Substitutions in a nanobody modelled against a class IV aminotransferase

A tryptophan on a strand near the C-terminus was the most distinctive residue of the site on the target, a class IV aminotransferase from the Terrabacteria group. The binder was a 124-residue nanobody (VHH). All structures and all changes in binding described here came from computation, and none was measured.

Target sequence: MKNQLVIHDGFSLNQSDFLLLETILWQAHDGYFVLDYHLQRLKNSAIYFDFSVDINSLKTQLNKLAESFLNQAYKVRLLLNSDGEITYQTMSLSPVKNQELVKLGMCCTPVDSTNIFLYHKTTNRQVYEIAKAAFPDCDDVLLWNERGEITETSIGNIVVELNGELLTPPVKCGLLAGTFRANLLDKGKIREEIMTMETLKYSNRIYIINSVKKWREAVLISH

Starting nanobody sequence: QVQLQESGGGLVQAGGSLRLSCAASGRTSSIFGMGWFRQAPGKEREFVAAVRWDLGTTYYADSVKGRFTISRDNAKNTVFLQMNSLKPEDTAVYYCAGTETPLDYSDSSNYDYWGKGTQVTVSS

The two are predicted to dock like this:
Amino acid sequence: MKNQLVIHDGFSLNQSDFLLLETILWQAHDGYFVLDYHLQRLKNSAIYFDFSVDINSLKTQLNKLAESFLNQAYKVRLLLNSDGEITYQTMSLSPVKNQELVKLGMCCTPVDSTNIFLYHKTTNRQVYEIAKAAFPDCDDVLLWNERGEITETSIGNIVVELNGELLTPPVKCGLLAGTFRANLLDKGKIREEIMTMETLKYSNRIYIINSVKKWREAVLISH
Amino acid sequence: QVQLQESGGGLVQAGGSLRLSCAASGRTSSIFGMGWFRQAPGKEREFVAAVRWDLGTTYYADSVKGRFTISRDNAKNTVFLQMNSLKPEDTAVYYCAGTETPLDYSDSSNYDYWGKGTQVTVSS
């Protein structure tokens, strides 16, 4: 069967039409936020997909790039291809005061927790794009896996305030190990807990976390 | 690595006003909110006011609502406490505090960084 050639030729793993990516906050007073977590995650994904990467060269390039920054904050997106070539995209950020709550739609179907692209930050984002398209009136979507366990959103990890504690789903539920999430875990500010919709029902607050926006409070929209 | 420095304390007559400042320096990227606590002689430390970075929401102890206003200067990681209609019972050492998490801002155990305090004395 010509269509089954993909199965026998290893198309699924070594078929590289995706890039590895990292999105890093830079601030004039503090430099690159959680940079070591970003570089370690990039290195781990590069090893997994057999991409070339030179972390010391990357650090040098990032420092050189920052010498050109004229504003107080930047978002730096780097893209790594399988040959180790890196492209940078930079965007100046303005301070934003009094952000609004993030409106979350509950995704209609579970994510498959065996999907490898949940565990690596890549340009293969089809899972997130399909889920978001179903909720045009929401800012983002809350995902869950085939076991009914809460995972993440398209733009960040989830943290739930419950009984004075801050809880986040473990990576094995099917989510990206966020760099800010990792930093908060190492500092003991949050802890891992498997969560369900039942857990959310009794929670005080829901937050989305990522290394660019840090904490953003969210509200789950019923529909 | 974060240092908080209060200023603006002093002596004032009842009915008067003071403005406290707190500047954060060092590795301030993880600060998510800042607040004020106070401690009078022989009393426990109590919550006064706090402001969160994301929504800009402010929180006040009931004893200061309508008289005190907390505000921030995002560009300088500085918070201010405007204290109006001061009473002798407002006499205390006022402490600035900073937190990395959005937990209950009135609970002092949720704060990671503390200033050395500034004395406010309200004479009758």

Residues were numbered sequentially along each chain, without an antibody numbering scheme. In the starting model, that tryptophan, Trp215, lay against binder Phe32 in CDR1 and Pro102 in CDR3. Binder Thr101 and Leu103 rested on target Leu166, while binder Glu100 and Asp112 formed salt bridges with target Lys187 and Lys189, respectively. CDR1 also reached the target segment from Gln27 to Phe33, and CDR2 met the loop around target Gln99. Each variant was made from, and compared with, the best design so far, termed the template. All substitutions were in the binder.

S29G+D54G+P102F was predicted to weaken binding greatly, and no reliable pose was found. In the template, Ser29 in CDR1 hydrogen-bonded to target Gln27 and Asp30, Asp54 in CDR2 made a backbone-to-backbone hydrogen bond with target Gln99, and Pro102 lay against target Tyr207 and Trp215. The glycines may have loosened their loops, and phenylalanine may have been too large for the proline's place, but these effects could not be separated. The starting design remained the template.

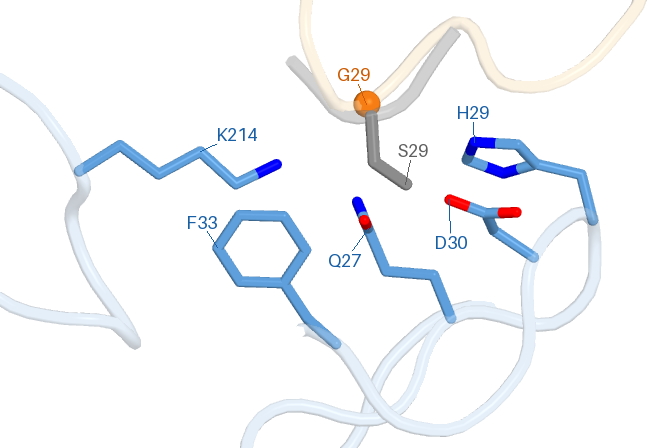
S29G laid onto the template's pose near target Gln27, Asp30 and Phe33, with the old side chain in gray, the new one in orange and target residues in blue. Only one of the repeated predictions is pictured each time, with dashes for its possible hydrogen bonds; some don't hold up in repeat predictions, and the text doesn't count them.

For F32Y+T57S+S109K, the predicted effect was positive. Tyr32 kept the phenylalanine's contact with target Trp215 and also lay against target Lys214. Neither position 57 in CDR2 nor position 109 in CDR3 made a persistent target contact before or after. Tyrosine preserves the aromatic ring and adds a hydroxyl suited to a polar edge, making it a plausible source of the gain, although it was not tested alone. This variant became the template, with all three substitutions.

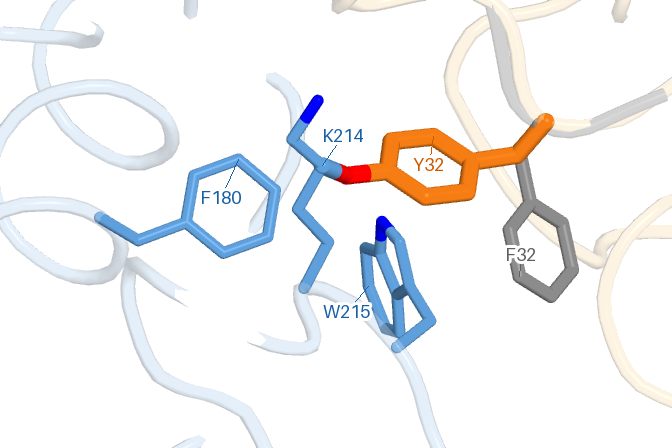
F32Y beside target Phe180, Lys214 and Trp215.

R27F+D54E+T101D was far less likely to bind, by the model, which could not place it with confidence. Binder Arg27 in CDR1 had only grazed target Asp30. Binder Asp54 had bonded to the backbone of target Gln99 while lying near the like charge of target Glu217, and Thr101 had rested on target Leu166 and Lys189. A longer acid at 54 could have increased repulsion, and an acid at 101 would have brought charge against a leucine, but no single cause was established. The variant was discarded.

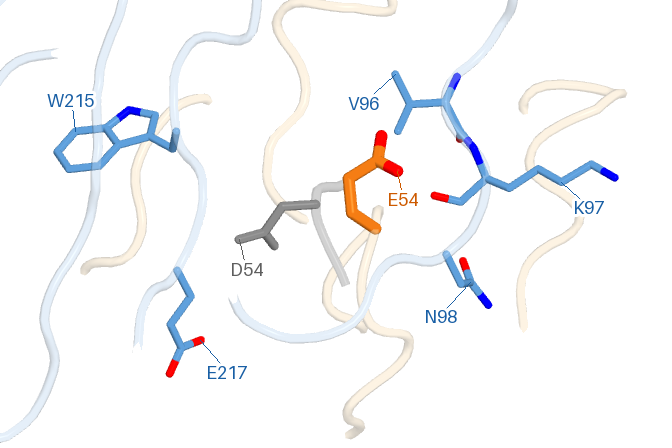
D54E near target Val96, Lys97, Asn98, Trp215 and Glu217.

D112L was predicted to be strongly deleterious and gave no dependable pose. Asp112 in CDR3 had formed a salt bridge with Lys189, in a target loop. Leucine is similar in shape to aspartate but cannot pair with an amino group. Because this was the only substitution, the result suggested that the charge pair was important for holding CDR3 on the site. Asp112 was kept.

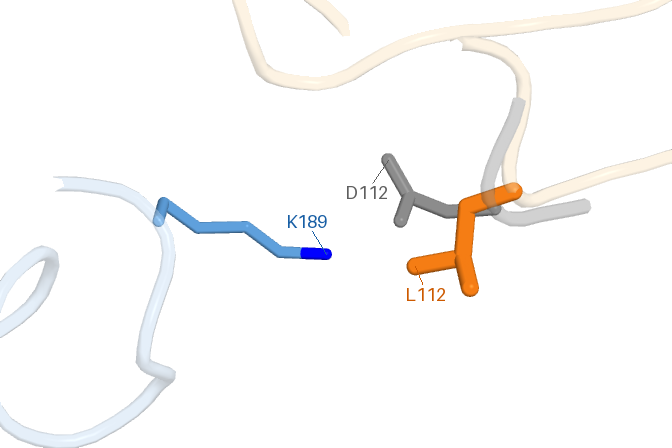
D112L and target Lys189.

The predicted effect of T28S+Y32D+D112L was also strongly negative, with the pose again uncertain. In the template, binder Thr28 hydrogen-bonded to target His29, Tyr32 lay against target Lys214 and Trp215, and Asp112 paired with target Lys189. Serine retains a hydroxyl, whereas aspartate offers little surface to a tryptophan. However, D112L had been very damaging by itself, so the outcome said little about either CDR1 substitution. None was adopted.

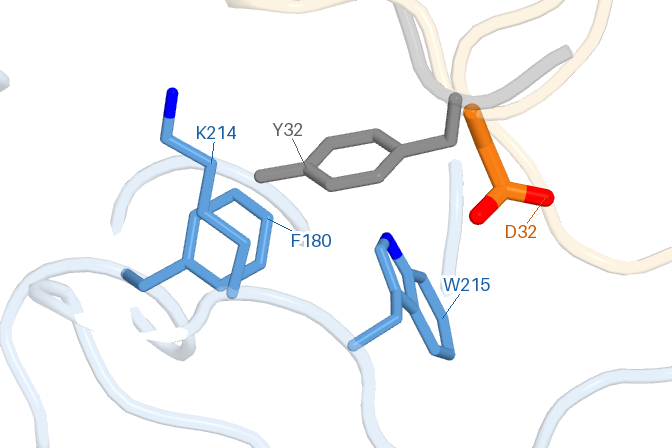
Y32D laid onto the template's pose beside target Phe180, Lys214 and Trp215.

S29F was predicted to weaken binding. Like the serine, Phe29 lay against target Asp30 and Phe33 and kept a backbone hydrogen bond with target Lys214, but it lost the side-chain hydrogen bond to Asp30. The bond between binder Thr28 and target His29 also disappeared, while binder Leu55 gained contact with target Glu217. A small hydroxyl-bearing residue appeared to suit this polar patch better than a bulky ring, even with a target phenylalanine nearby. The template was unchanged.

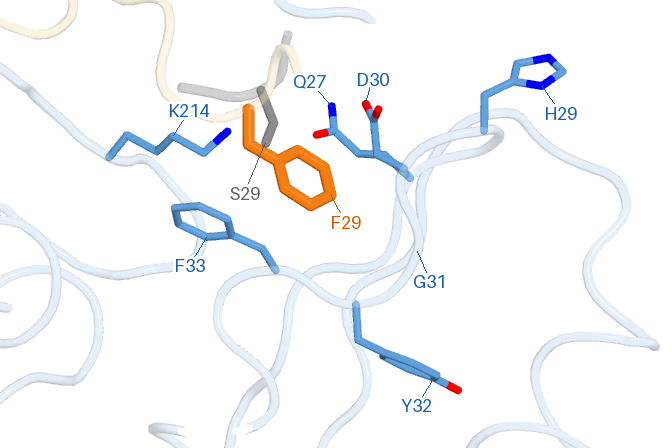
S29F among target Gln27, His29, Asp30, Phe33 and Lys214.

L55V was more likely to bind, by the model. Leu55 in CDR2 had rested on target Glu100, whereas the shorter valine lay against Asn98 and Gln99 of the target. Binder Arg52 exchanged its salt bridge with target Glu217 for a hydrogen bond to the backbone of Trp215, and binder Asp54 lost its backbone bond to target Gln99. The smaller side chain may have let CDR2 settle into an arrangement that outweighed those losses. L55V was carried forward in the new template.

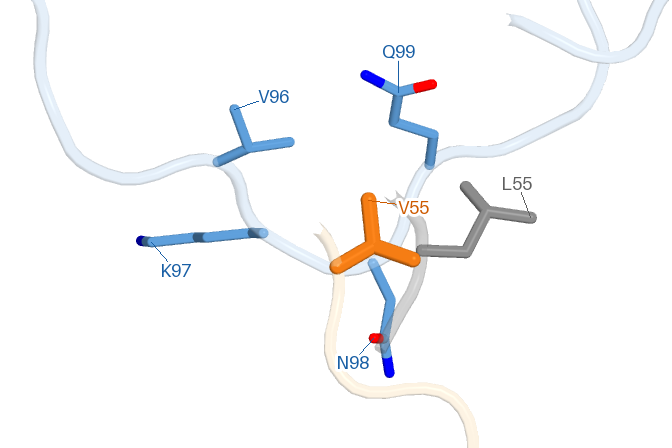
L55V near target Val96, Lys97, Asn98 and Gln99, with the previous binder laid onto the new pose.

With T101P, binding was predicted to weaken sharply, and the model settled on no clear pose. Thr101 had lain against target Leu166 and Lys189. Proline removes both the hydroxyl and the backbone amide hydrogen, and here it would directly precede Pro102. The resulting constraint may have distorted the stretch of CDR3 that spanned target Lys187, Trp215 and Leu166. The substitution was not retained.

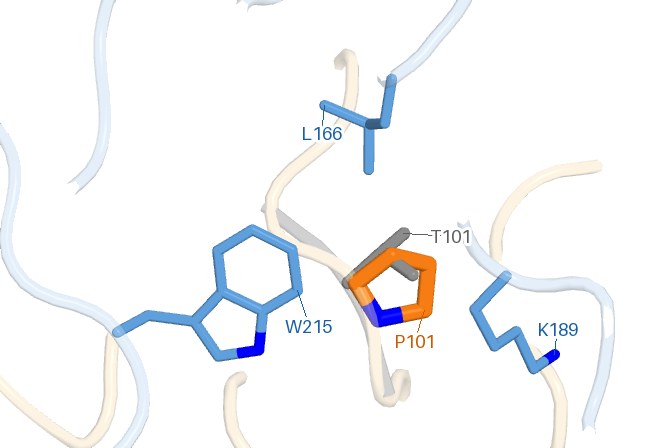
T101P near target Leu166, Lys189 and Trp215.

Y32H was predicted to be deleterious. Histidine lay against target Trp215 just as tyrosine had, so the contacts alone did not account for the difference. Its smaller, more polar ring may have covered the indole less effectively. Tyr32 stayed in the template.

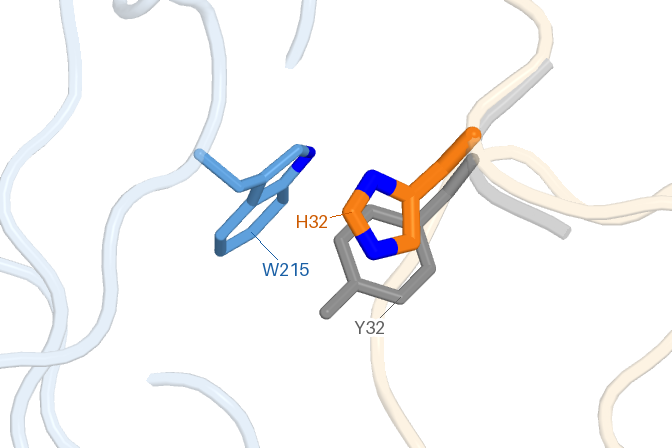
Y32H against target Trp215.

S30G was predicted to be neutral. Ser30 in CDR1 had hydrogen-bonded to target Lys187, whereas glycine only brushed target Phe33, and binder Ser29 lost its bond to target Gln27. These particular bonds therefore seemed to add little, perhaps because water could replace them and binder Glu100 already paired with Lys187. With no gain, the serine was kept.

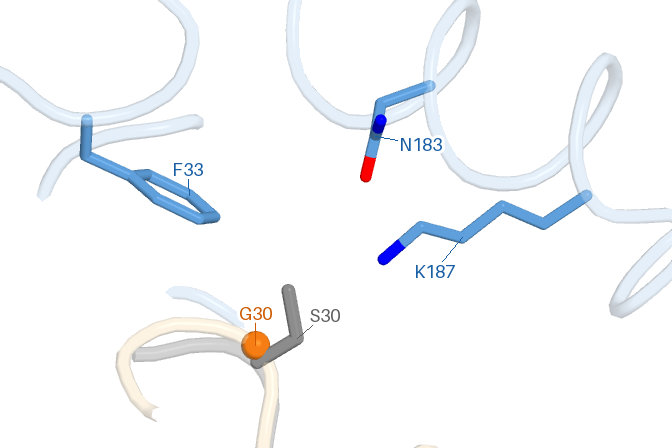
S30G near target Phe33, Asn183 and Lys187.

T99K was predicted to strengthen binding. Neither threonine nor lysine at this CDR3 position touched the target consistently, so direct contacts did not explain the gain. An influence on the shape or charge of the loop was possible, since the next residue was binder Glu100. The T99K variant became the template.

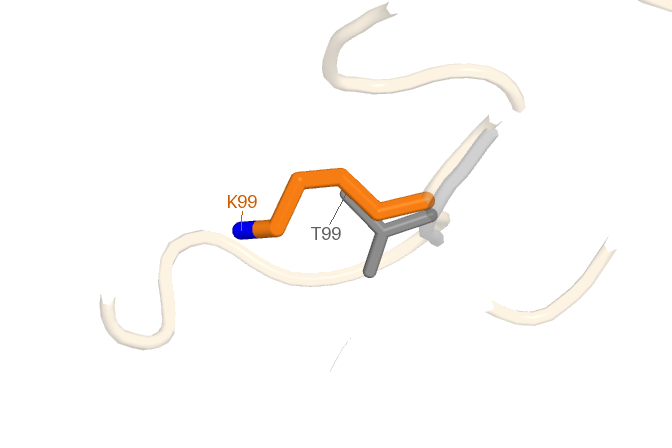
T99K, with no target residue close enough to be drawn.

The predicted effect of T101I was negative. Isoleucine kept the threonine's contacts with target Leu166 and Lys189, and shares its branching at the beta carbon, but is larger and lacks the hydroxyl. Added hydrophobic surface thus brought no benefit beside the leucine. Together with T101P, this suggested that the position suited the size and hydroxyl of threonine, which was retained.

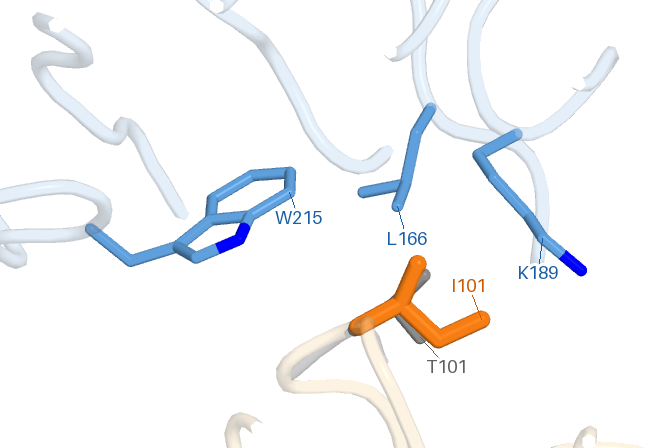
T101I beside target Leu166, Lys189 and Trp215.

By the model, S29V+R52N+D112N was much less likely to bind. Val29 still lay against target Asp30 and Phe33 and kept the backbone bond with Lys214, but lost the serine's hydrogen bonds to Gln27 and Asp30. Asn52 made no lasting contact, where arginine had bonded to target Gln99 and the backbone of Trp215. Asn112 only grazed target Lys189, without a salt bridge, and binder Glu100 lost its backbone bond with Trp215. Polar contacts were thus removed from all three CDRs, in keeping with the results for S29F and D112L, although each substitution's share was unknown. The variant was set aside.

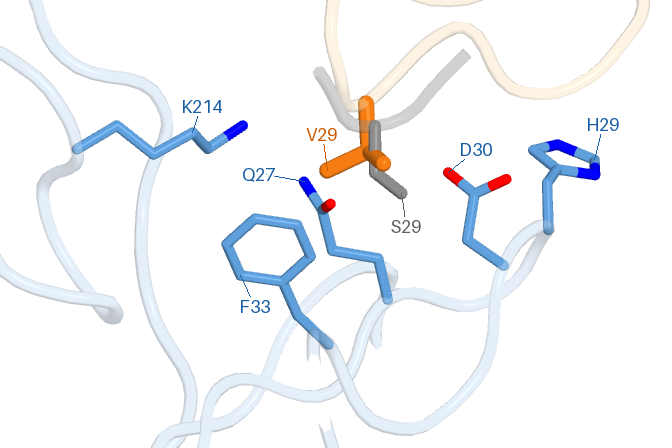
S29V near target Gln27, His29, Asp30, Phe33 and Lys214.

D54F+E100V+P102R was predicted to be highly deleterious and could not be positioned reliably. Binder Asp54 had been in only marginal contact with target Val96 and Gln99. Binder Glu100 had paired with Lys187 on a target helix and made a backbone bond with Trp215, and Pro102 had lain against target Tyr207 and Trp215. Valine could not form the salt bridge, and arginine would have put a long, charged chain on an aromatic surface near target lysines. Any of the three might have contributed, and none was kept.

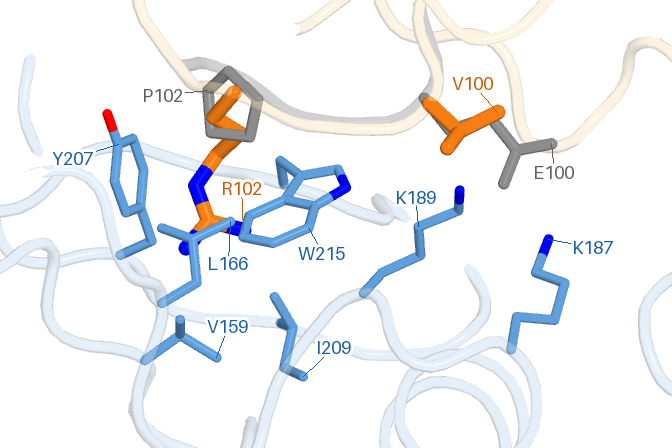
P102R and E100V laid onto the template's pose near target Leu166, Lys187, Lys189, Tyr207 and Trp215.

D54F alone was predicted to weaken binding substantially. Aspartate had grazed target Val96 and Gln99, and phenylalanine made similarly faint contact with target Val96, Lys97 and Lys214, which did not explain so large a loss. Aspartate may have supported the CDR2 turn or complemented the nearby target lysines. This substitution could therefore have accounted for the preceding outcome without E100V or P102R. Asp54 was preserved.

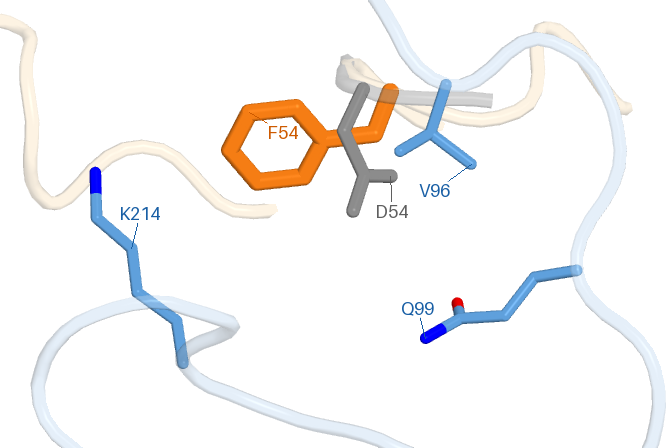
D54F near target Val96, Gln99 and Lys214.

D107S left predicted binding essentially unchanged. Neither residue at this CDR3 position made a sustained target contact. Unlike Asp112, this aspartate had no partner on the target, which probably made its charge dispensable. The template was not replaced.

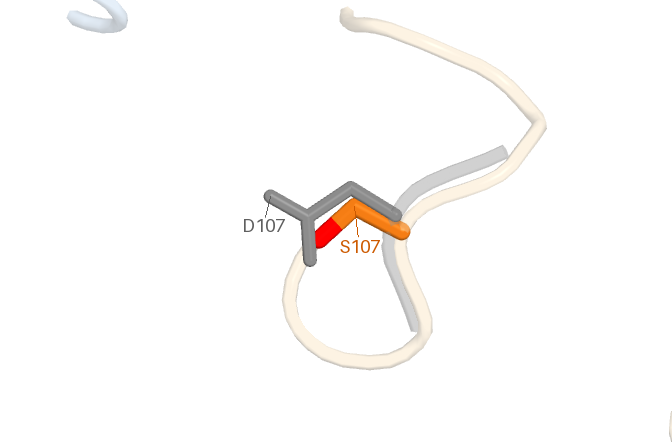
D107S, for which no target residue lies close enough to be drawn.

The best design overall carried F32Y+L55V+T57S+T99K+S109K. It was predicted to bind much more strongly than the starting nanobody, and its interface was modelled with confidence.

Final nanobody sequence: QVQLQESGGGLVQAGGSLRLSCAASGRTSSIYGMGWFRQAPGKEREFVAAVRWDVGSTYYADSVKGRFTISRDNAKNTVFLQMNSLKPEDTAVYYCAGKETPLDYSDSKNYDYWGKGTQVTVSS

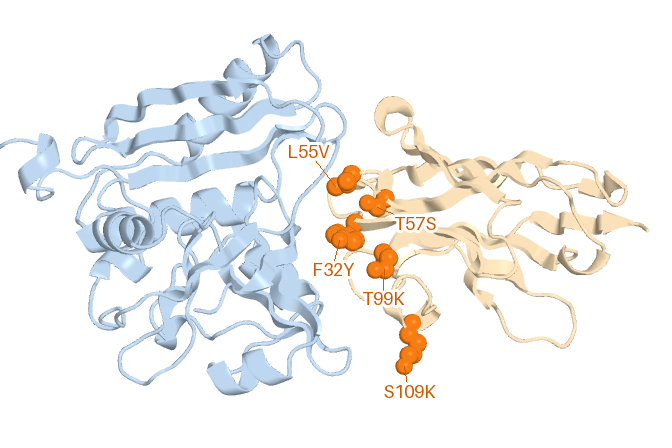
The final complex, with the target in pale blue, the binder in pale orange and the side chains that differ from the start as orange spheres.

Against this target, the predictions favored a compact nonpolar contact surrounded by specific polar ones. Target Trp215 was covered by binder Tyr32, preferred over histidine, and by Pro102, which also met target Tyr207. Target Leu166 was covered by binder Thr101, preferred over isoleucine and proline, and by Leu103, which was never varied. The clearest polar preferences were for an acid at binder position 112, facing target Lys189, and a small hydroxyl side chain at 29, facing target Asp30. Binder Glu100 paired with target Lys187, and Arg52 bonded to target Gln99 and the Trp215 backbone, although these two residues and Pro102 were replaced only in combinations. Valine was favored over leucine at binder position 55, beside target Asn98, and lysine over threonine at binder position 99 despite its lack of contact, while positions 30 and 107 tolerated the smaller residues tried. The predictions argued against removing the charge at 112, placing proline at 101, or introducing bulky hydrophobic side chains at 29, 54 or 101.